# Fitting a nanobody to a helical surface of a DUF2622 protein

A surface of alanines, serines and threonines gives a binder little to grip. Short side chains bury little nonpolar area, and polar groups shed their water at a cost unless they find new hydrogen-bond partners. This is the problem posed by a largely helical site on a DUF2622 domain-containing protein from the Parcubacteria group. The binder is a 114-residue nanobody (VHH). All structures and binding effects described here are computed, not measured.

Target sequence, possibly one domain of the protein: MKSYTVRIELQNSVLGDYEPLHAAMESAGFRKFIISDQGIKYKLPNGEYNISGNFDRATILSLSKNAVTTTNKNAEILVTESSGRTWANLKVIK

Starting nanobody: DVQLQESGGGLVQAGGSLRLSCAASGSINSFLVLGWWRQAPGKEREFVARIIVRSHTDLADSVKGRFTISIDSAENTLALQMNRLKPEDTAVYYCFAFGNGNYWGQGTQVTVSS

Numbering runs sequentially along each chain and follows no antibody scheme. Every edit is in the nanobody, and each mutant is compared with the template, the best design up to that point.

## CDR1 and CDR3 against the helices

The first mutant combines Leu32 to Met in CDR1 with Asn102 to Leu in CDR3. Leu32 rests against target Leu63 and Asn66, while Asn102 only grazes target Ser27 and Thr70. In silico, the pair should raise affinity, and the mutant becomes the template. Met32 lies against target Ser62 and Leu63, and Leu102 remains peripheral. Flexible methionine may follow the helix more closely, but neither edit can be credited alone.

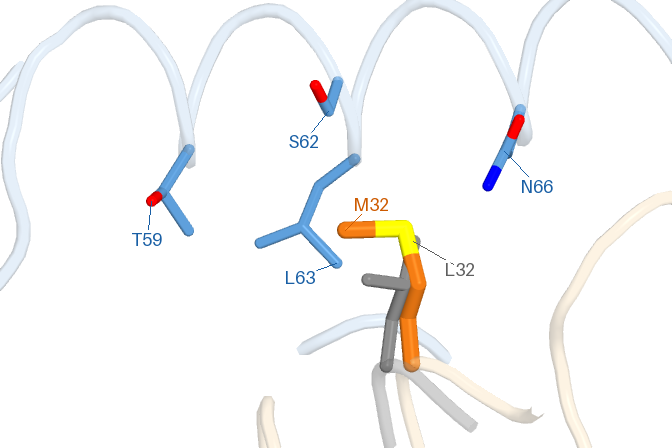
Leu32 to Met near target Thr59, Ser62, Leu63 and Asn66, with the old side chain gray, the new one orange and target residues blue. The close-ups each come from a single predicted structure, whose polar contacts are dashed; the description keeps to bonds found in a majority of the models.

Asn100 to Gly removes a CDR3 side chain that brushes target Thr69. Mutant and template are predicted to bind about equally, so Asn100 stays. Gly100 makes a backbone hydrogen bond to target Asn66, an interaction that needs no side chain.

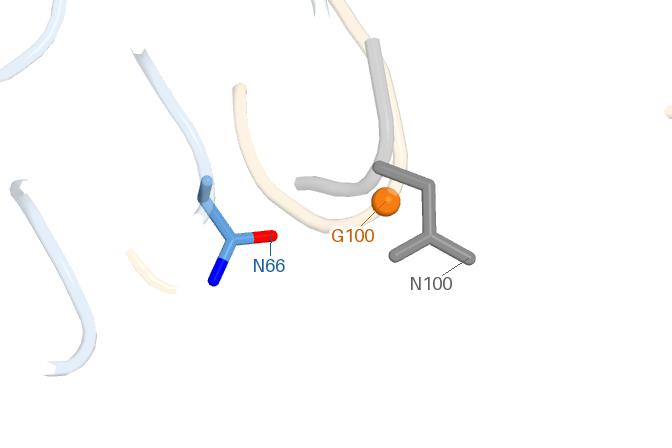
Asn100 to Gly beside target Asn66.

Leu102 to Ser alters a residue in marginal contact with target Ser27 and Thr70. The mutant is expected to bind about as well as the template, which is retained. Ser102 just reaches target Ser27, and a few contacts appearing elsewhere bring no net gain. Position 102 seems to contribute little at this stage.

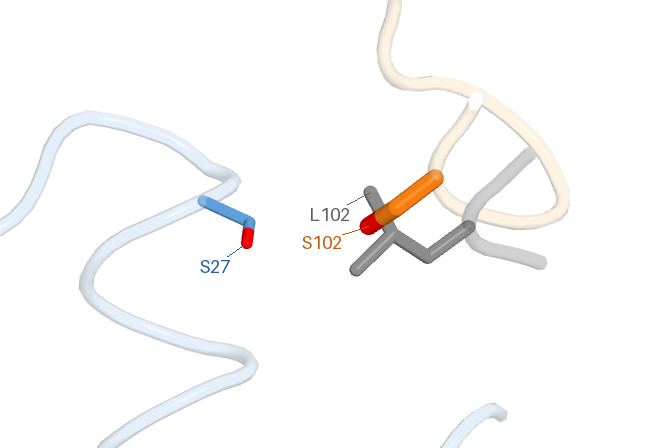
Leu102 to Ser beside target Ser27.

Phe98 to Leu replaces a CDR3 ring lying against target Ala28, Asn66 and Ala67. Predicted binding is better than the template's, and the edit is carried forward. Leu98 keeps only the Asn66 contact. Binder Met32 also gains Asn66, while binder Val53 loses target Phe55. The smaller hydrophobic side chain may let the loop settle more comfortably against the helices.

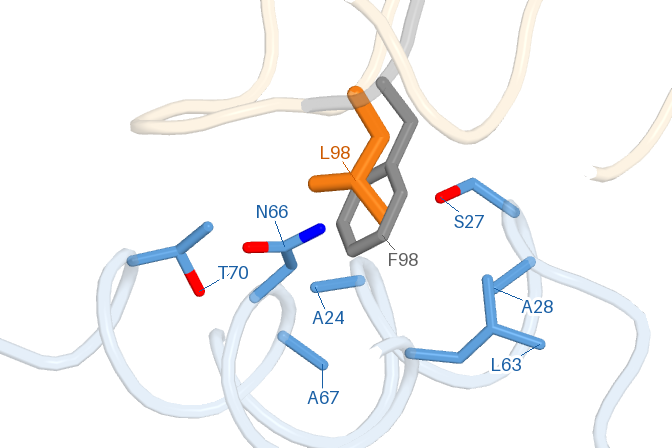
Phe98 to Leu among target Ala24, Ala28, Leu63, Asn66 and Ala67.

Leu98 to Pro is paired with Leu102 to Ile. In the template, these leucines lean on target Asn66 and Ser27, respectively. The modelled interaction is severely undermined, and both leucines stay. Pro98 only skims Ser27 and Asn66, Ile102 has no stable contact, and binder Met32 loses Asn66. Proline restricts the backbone and isoleucine branches close to it, so either could distort CDR3.

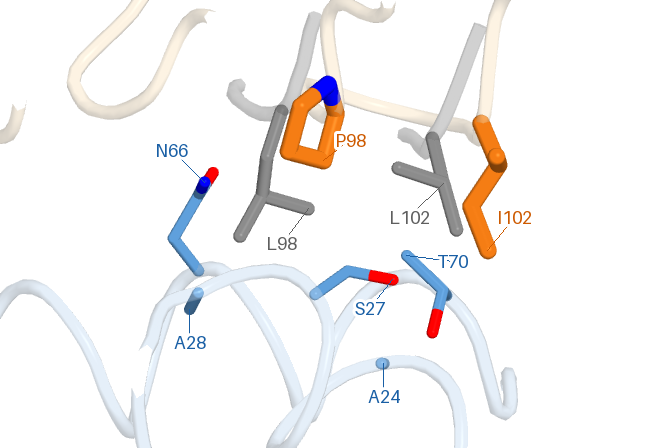
Leu98 to Pro and Leu102 to Ile near target Ala24, Ser27, Ala28, Asn66 and Thr70.

Gly99 to Tyr adds a ring where CDR3 lightly touches target Asn66 and Thr69. This mutant is predicted to bind better and becomes the template. Tyr99 itself hardly meets Asn66, and the gains lie elsewhere. Binder framework residue Trp37 hydrogen-bonds to target Ser27, and the backbones of binder Asn100 and Gly101 bond to target Asn66. Replacing flexible glycine plausibly favors a loop shape that presents these backbone groups.

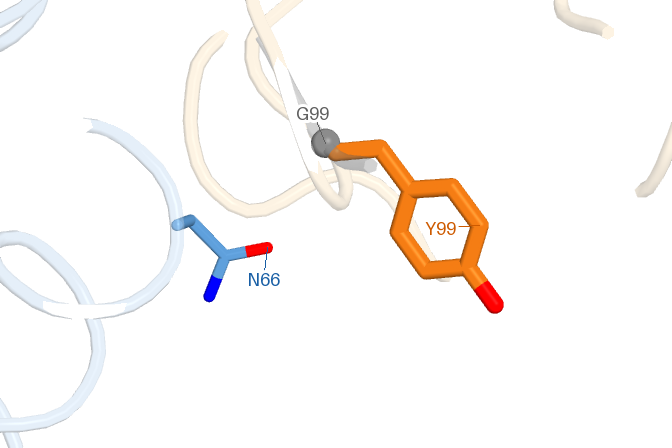
Gly99 to Tyr beside target Asn66.

Met32 to Tyr and Leu98 to Tyr are made together. Met32 spans target Ser62, Leu63 and Asn66, and Leu98 also meets Asn66. In silico, the edits should lower affinity sharply, and neither is kept. No reliable binding pose emerges. Two large rings may crowd the same helix, although their effects cannot be separated.

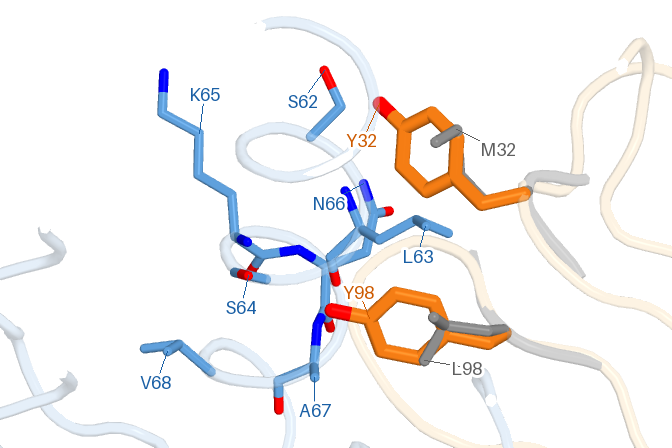
Met32 to Tyr and Leu98 to Tyr, laid onto the template's pose near target Ser62, Leu63, Asn66 and Ala67.

Leu98 to Ser accompanies Gly101 to Leu. Leu98 rests on target Asn66, and Gly101 shares a backbone-to-backbone hydrogen bond with that residue. Against the template, the mutant is predicted to bind far more weakly and is discarded. Its placement on the target is uncertain. Lost hydrophobic packing at 98, added bulk at 101, or both could be responsible.

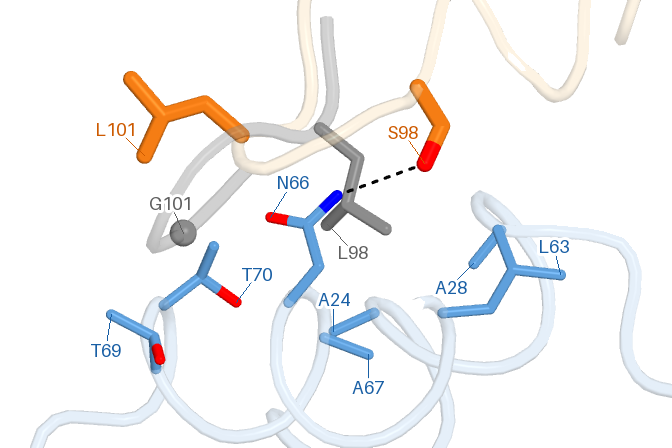
Leu98 to Ser and Gly101 to Leu near target Ala28, Leu63, Asn66, Thr69 and Thr70.

## CDR2 at the end of a helix

Arg50 to Tyr changes a CDR2 residue that hydrogen-bonds to the backbone of target Glu26 and Ser27 and lies against target Gly29. The mutant is expected to bind much worse, so Arg50 stays. The model cannot place it with confidence. Carbonyls exposed at a helix end suit a positively charged donor with several hydrogens to offer, a role that tyrosine probably cannot fill.

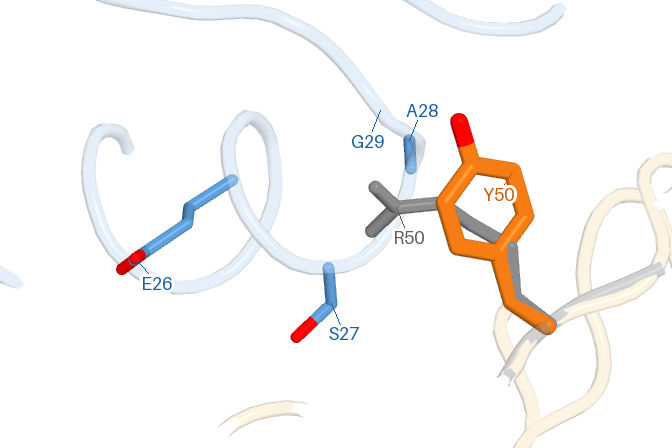
Arg50 to Tyr, laid onto the template's pose beside target Glu26, Ser27, Ala28 and Gly29.

## The CDR3 backbone and its flanking side chains

Gly101 to Asn places a side chain on a residue whose backbone bonds to that of target Asn66. Predicted binding is worse than the template's, and the edit is rejected. Asn101 merely brushes target Thr70. Binder Tyr99 gains a backbone bond to Asn66, but those from positions 100 and 101 disappear, as does the bond from binder Trp37 to target Ser27. The loop appears to shift to make room.

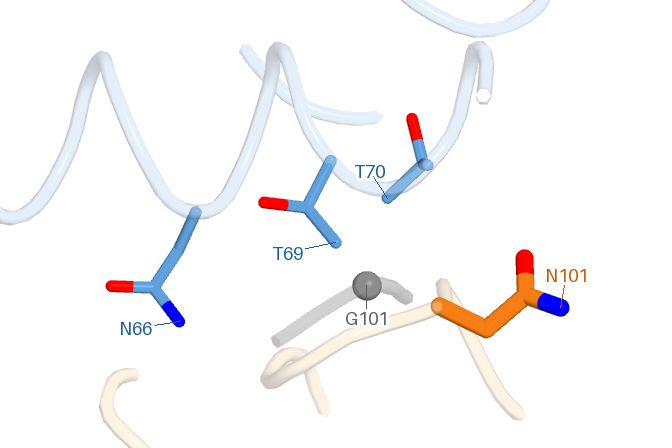
Gly101 to Asn near target Asn66, Thr69 and Thr70.

Phe96 to Ile is combined with Leu102 to Phe. Phe96 covers target Ser27, while Leu102 now contacts target Ala24 and Ser27 and bonds through its backbone to target Thr70. The computed interaction is greatly weakened, and the template stands. Ile96 makes no lasting contact, and Phe102 meets target Ala24, Ser27 and Ala28 without the Thr70 bond. Binder Trp37 still touches Ser27 but loses its hydrogen bond. Redistributing bulk around this serine may spoil the fit.

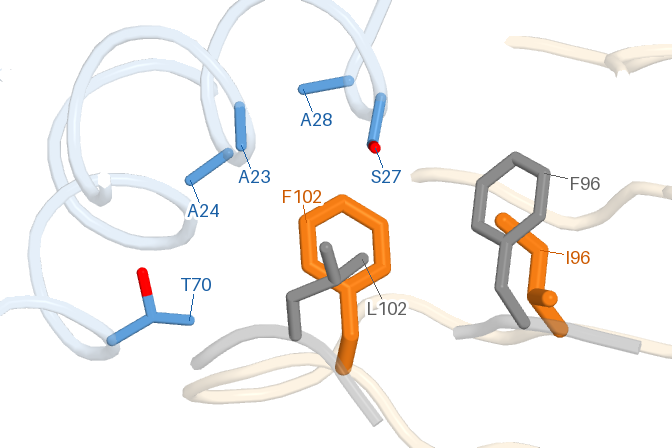
Phe96 to Ile and Leu102 to Phe near target Ala23, Ala24, Ser27, Ala28 and Thr70.

Leu98 to Tyr is next paired with Asn100 to Gly. Both original residues engage target Asn66, and Asn100 also rests on target Thr69. The mutant is dropped, with far poorer predicted binding. No dependable pose is found. Since Gly100 is neutral in an earlier template, suspicion falls on Tyr98, but this pair does not isolate it.

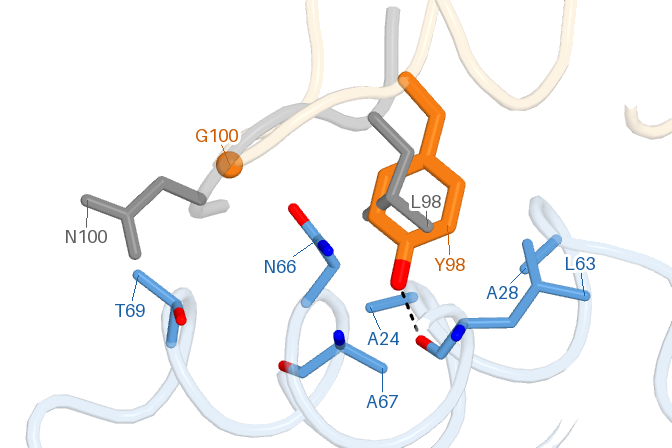
Leu98 to Tyr and Asn100 to Gly near target Ala28, Leu63, Asn66, Ala67 and Thr69.

Gly101 to Arg puts a long, charged side chain at the position backbone-bonded to target Asn66. In silico, this should lower affinity, so glycine is kept. Like Asn101, Arg101 only grazes target Thr70, and the same hydrogen bonds are rearranged or lost. Similar results from such different side chains suggest that the loop needs glycine's small size or backbone freedom.

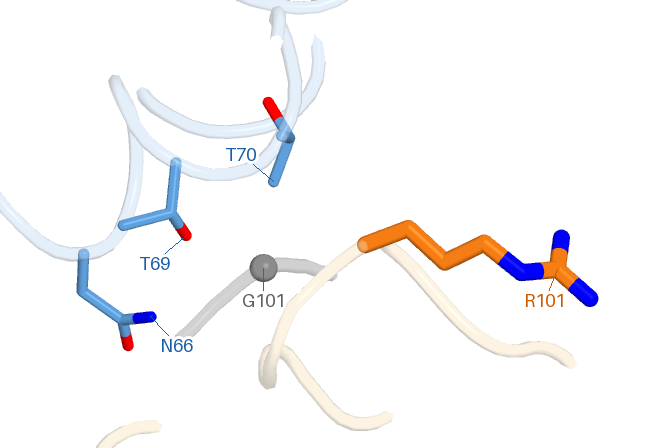
Gly101 to Arg near target Asn66, Thr69 and Thr70.

Leu98 to Phe restores the starting residue where leucine contacts target Asn66. Compared with the template, the mutant is predicted to bind much more weakly and is set aside. Phe98 again reaches target Ala28, Asn66 and Ala67. However, binder Trp37 loses target Glu26 and its bond to Ser27, and binder Arg50 loses its bond to the Ser27 backbone. The ring may act as a wedge, gaining local contact at its neighbors' expense.

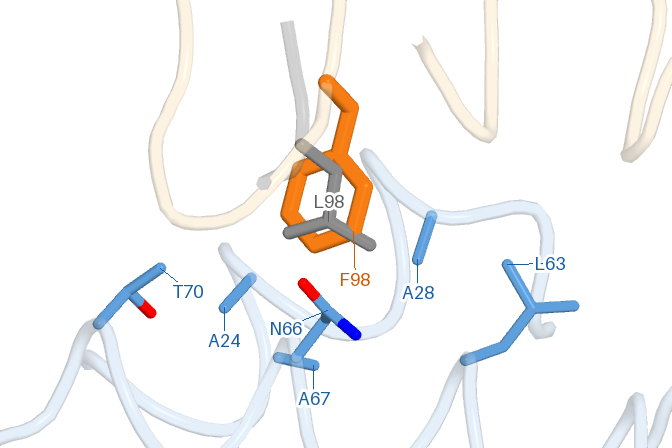
Leu98 to Phe among target Ala24, Ala28, Leu63, Asn66 and Ala67.

Leu102 to Phe is now made alone, replacing the residue that meets target Ala24, Ser27 and Thr70. The mutant is expected to bind far worse, and leucine stays. Phe102 touches the same residues but lacks the backbone bond to Thr70. The bonds from binder Trp37 to target Ser27 and from binder Gly101 to target Asn66 also vanish. This edit thus suffices for a large predicted loss, probably because the ring displaces the loop.

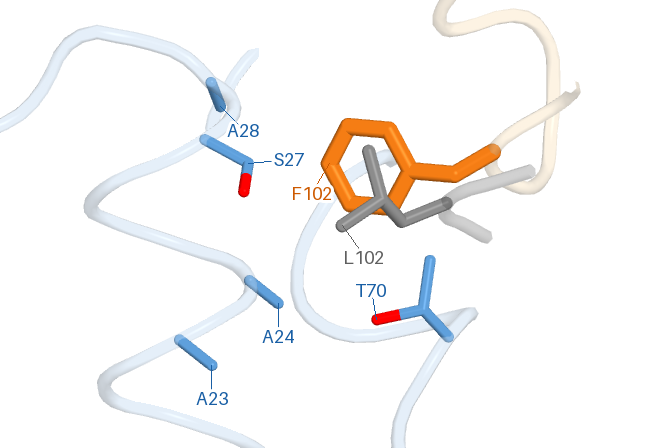
Leu102 to Phe near target Ala23, Ala24, Ser27, Ala28 and Thr70.

## CDR1 side chains

Val33 to Phe enlarges a residue seated against target Ala28. Predicted binding falls far below the template's, and valine is retained. The mutant has no well-defined pose. A valine already touching a helical alanine probably leaves too little space for a ring.

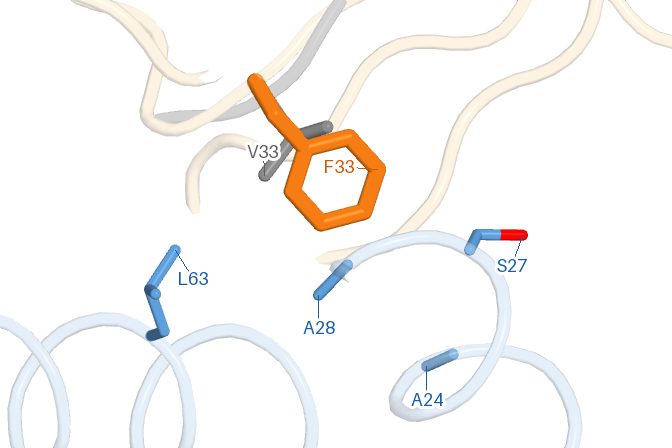
Val33 to Phe, laid onto the template's pose near target Ala24, Ser27, Ala28 and Leu63.

Met32 to Asn shortens the side chain lying across target Ser62, Leu63 and Asn66. The modelled interaction is strongly undermined, so Met32 stays. Asn32 still touches Leu63 and hydrogen-bonds to Asn66, but no longer reaches Ser62. The new bond apparently cannot repay the cost of placing a polar amide against leucine.

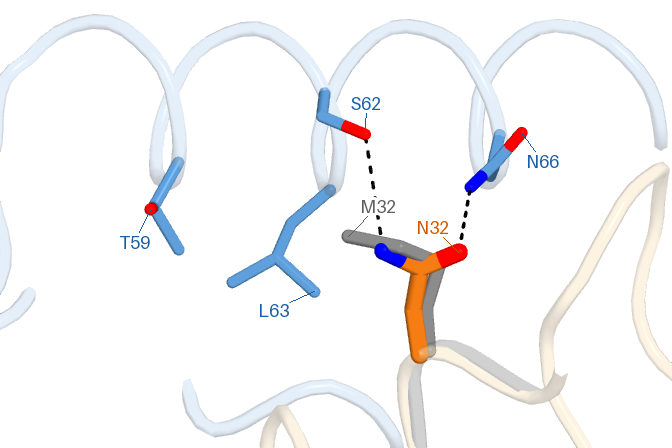
Met32 to Asn near target Thr59, Ser62, Leu63 and Asn66.

## What the target favors

The best design carries Leu32 to Met, Phe98 to Leu, Gly99 to Tyr and Asn102 to Leu. It is predicted to bind far better than the starting nanobody, although confidence in its modelled interface is only moderate.

Final nanobody: DVQLQESGGGLVQAGGSLRLSCAASGSINSFMVLGWWRQAPGKEREFVARIIVRSHTDLADSVKGRFTISIDSAENTLALQMNRLKPEDTAVYYCFALYNGLYWGQGTQVTVSS

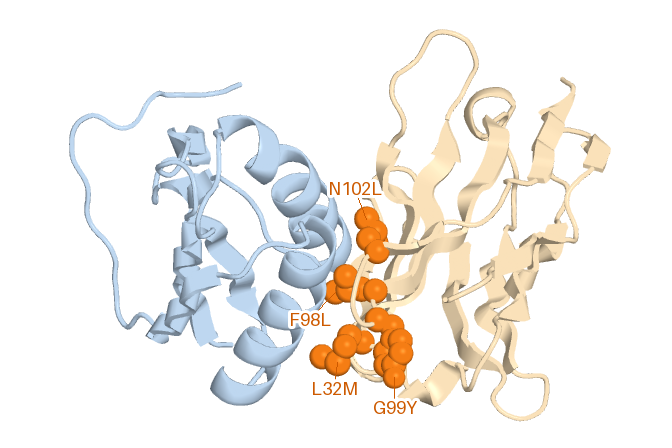
The final complex, with the target pale blue, the binder pale orange and side chains that differ from the start as orange spheres.

The predictions favor nonaromatic, hydrophobic side chains against the helices: binder Met32 over target Leu63, Val33 on target Ala28, Leu98 on target Asn66, and Leu102 by target Ala24 and Ser27. Binder Ile52, Val53 and His56 surround target Phe55, though none is varied here, and binder Phe96 covers target Ser27.

Hydrogen bonds appear to fix this packing in place. Binder Arg50 supplies donors to the backbone of target Glu26 and Ser27, and binder Trp37 bonds to Ser27. The CDR3 backbone engages target Asn66 and Thr70, in an arrangement favored by tyrosine at 99 and glycine at 101.

The predictions disfavor phenylalanine at binder positions 33, 98 and 102, a short polar residue at 32, tyrosine in place of Arg50, and added side chains at 101. On this surface, extra contact from one side chain seems worth little if it costs the surrounding hydrogen bonds.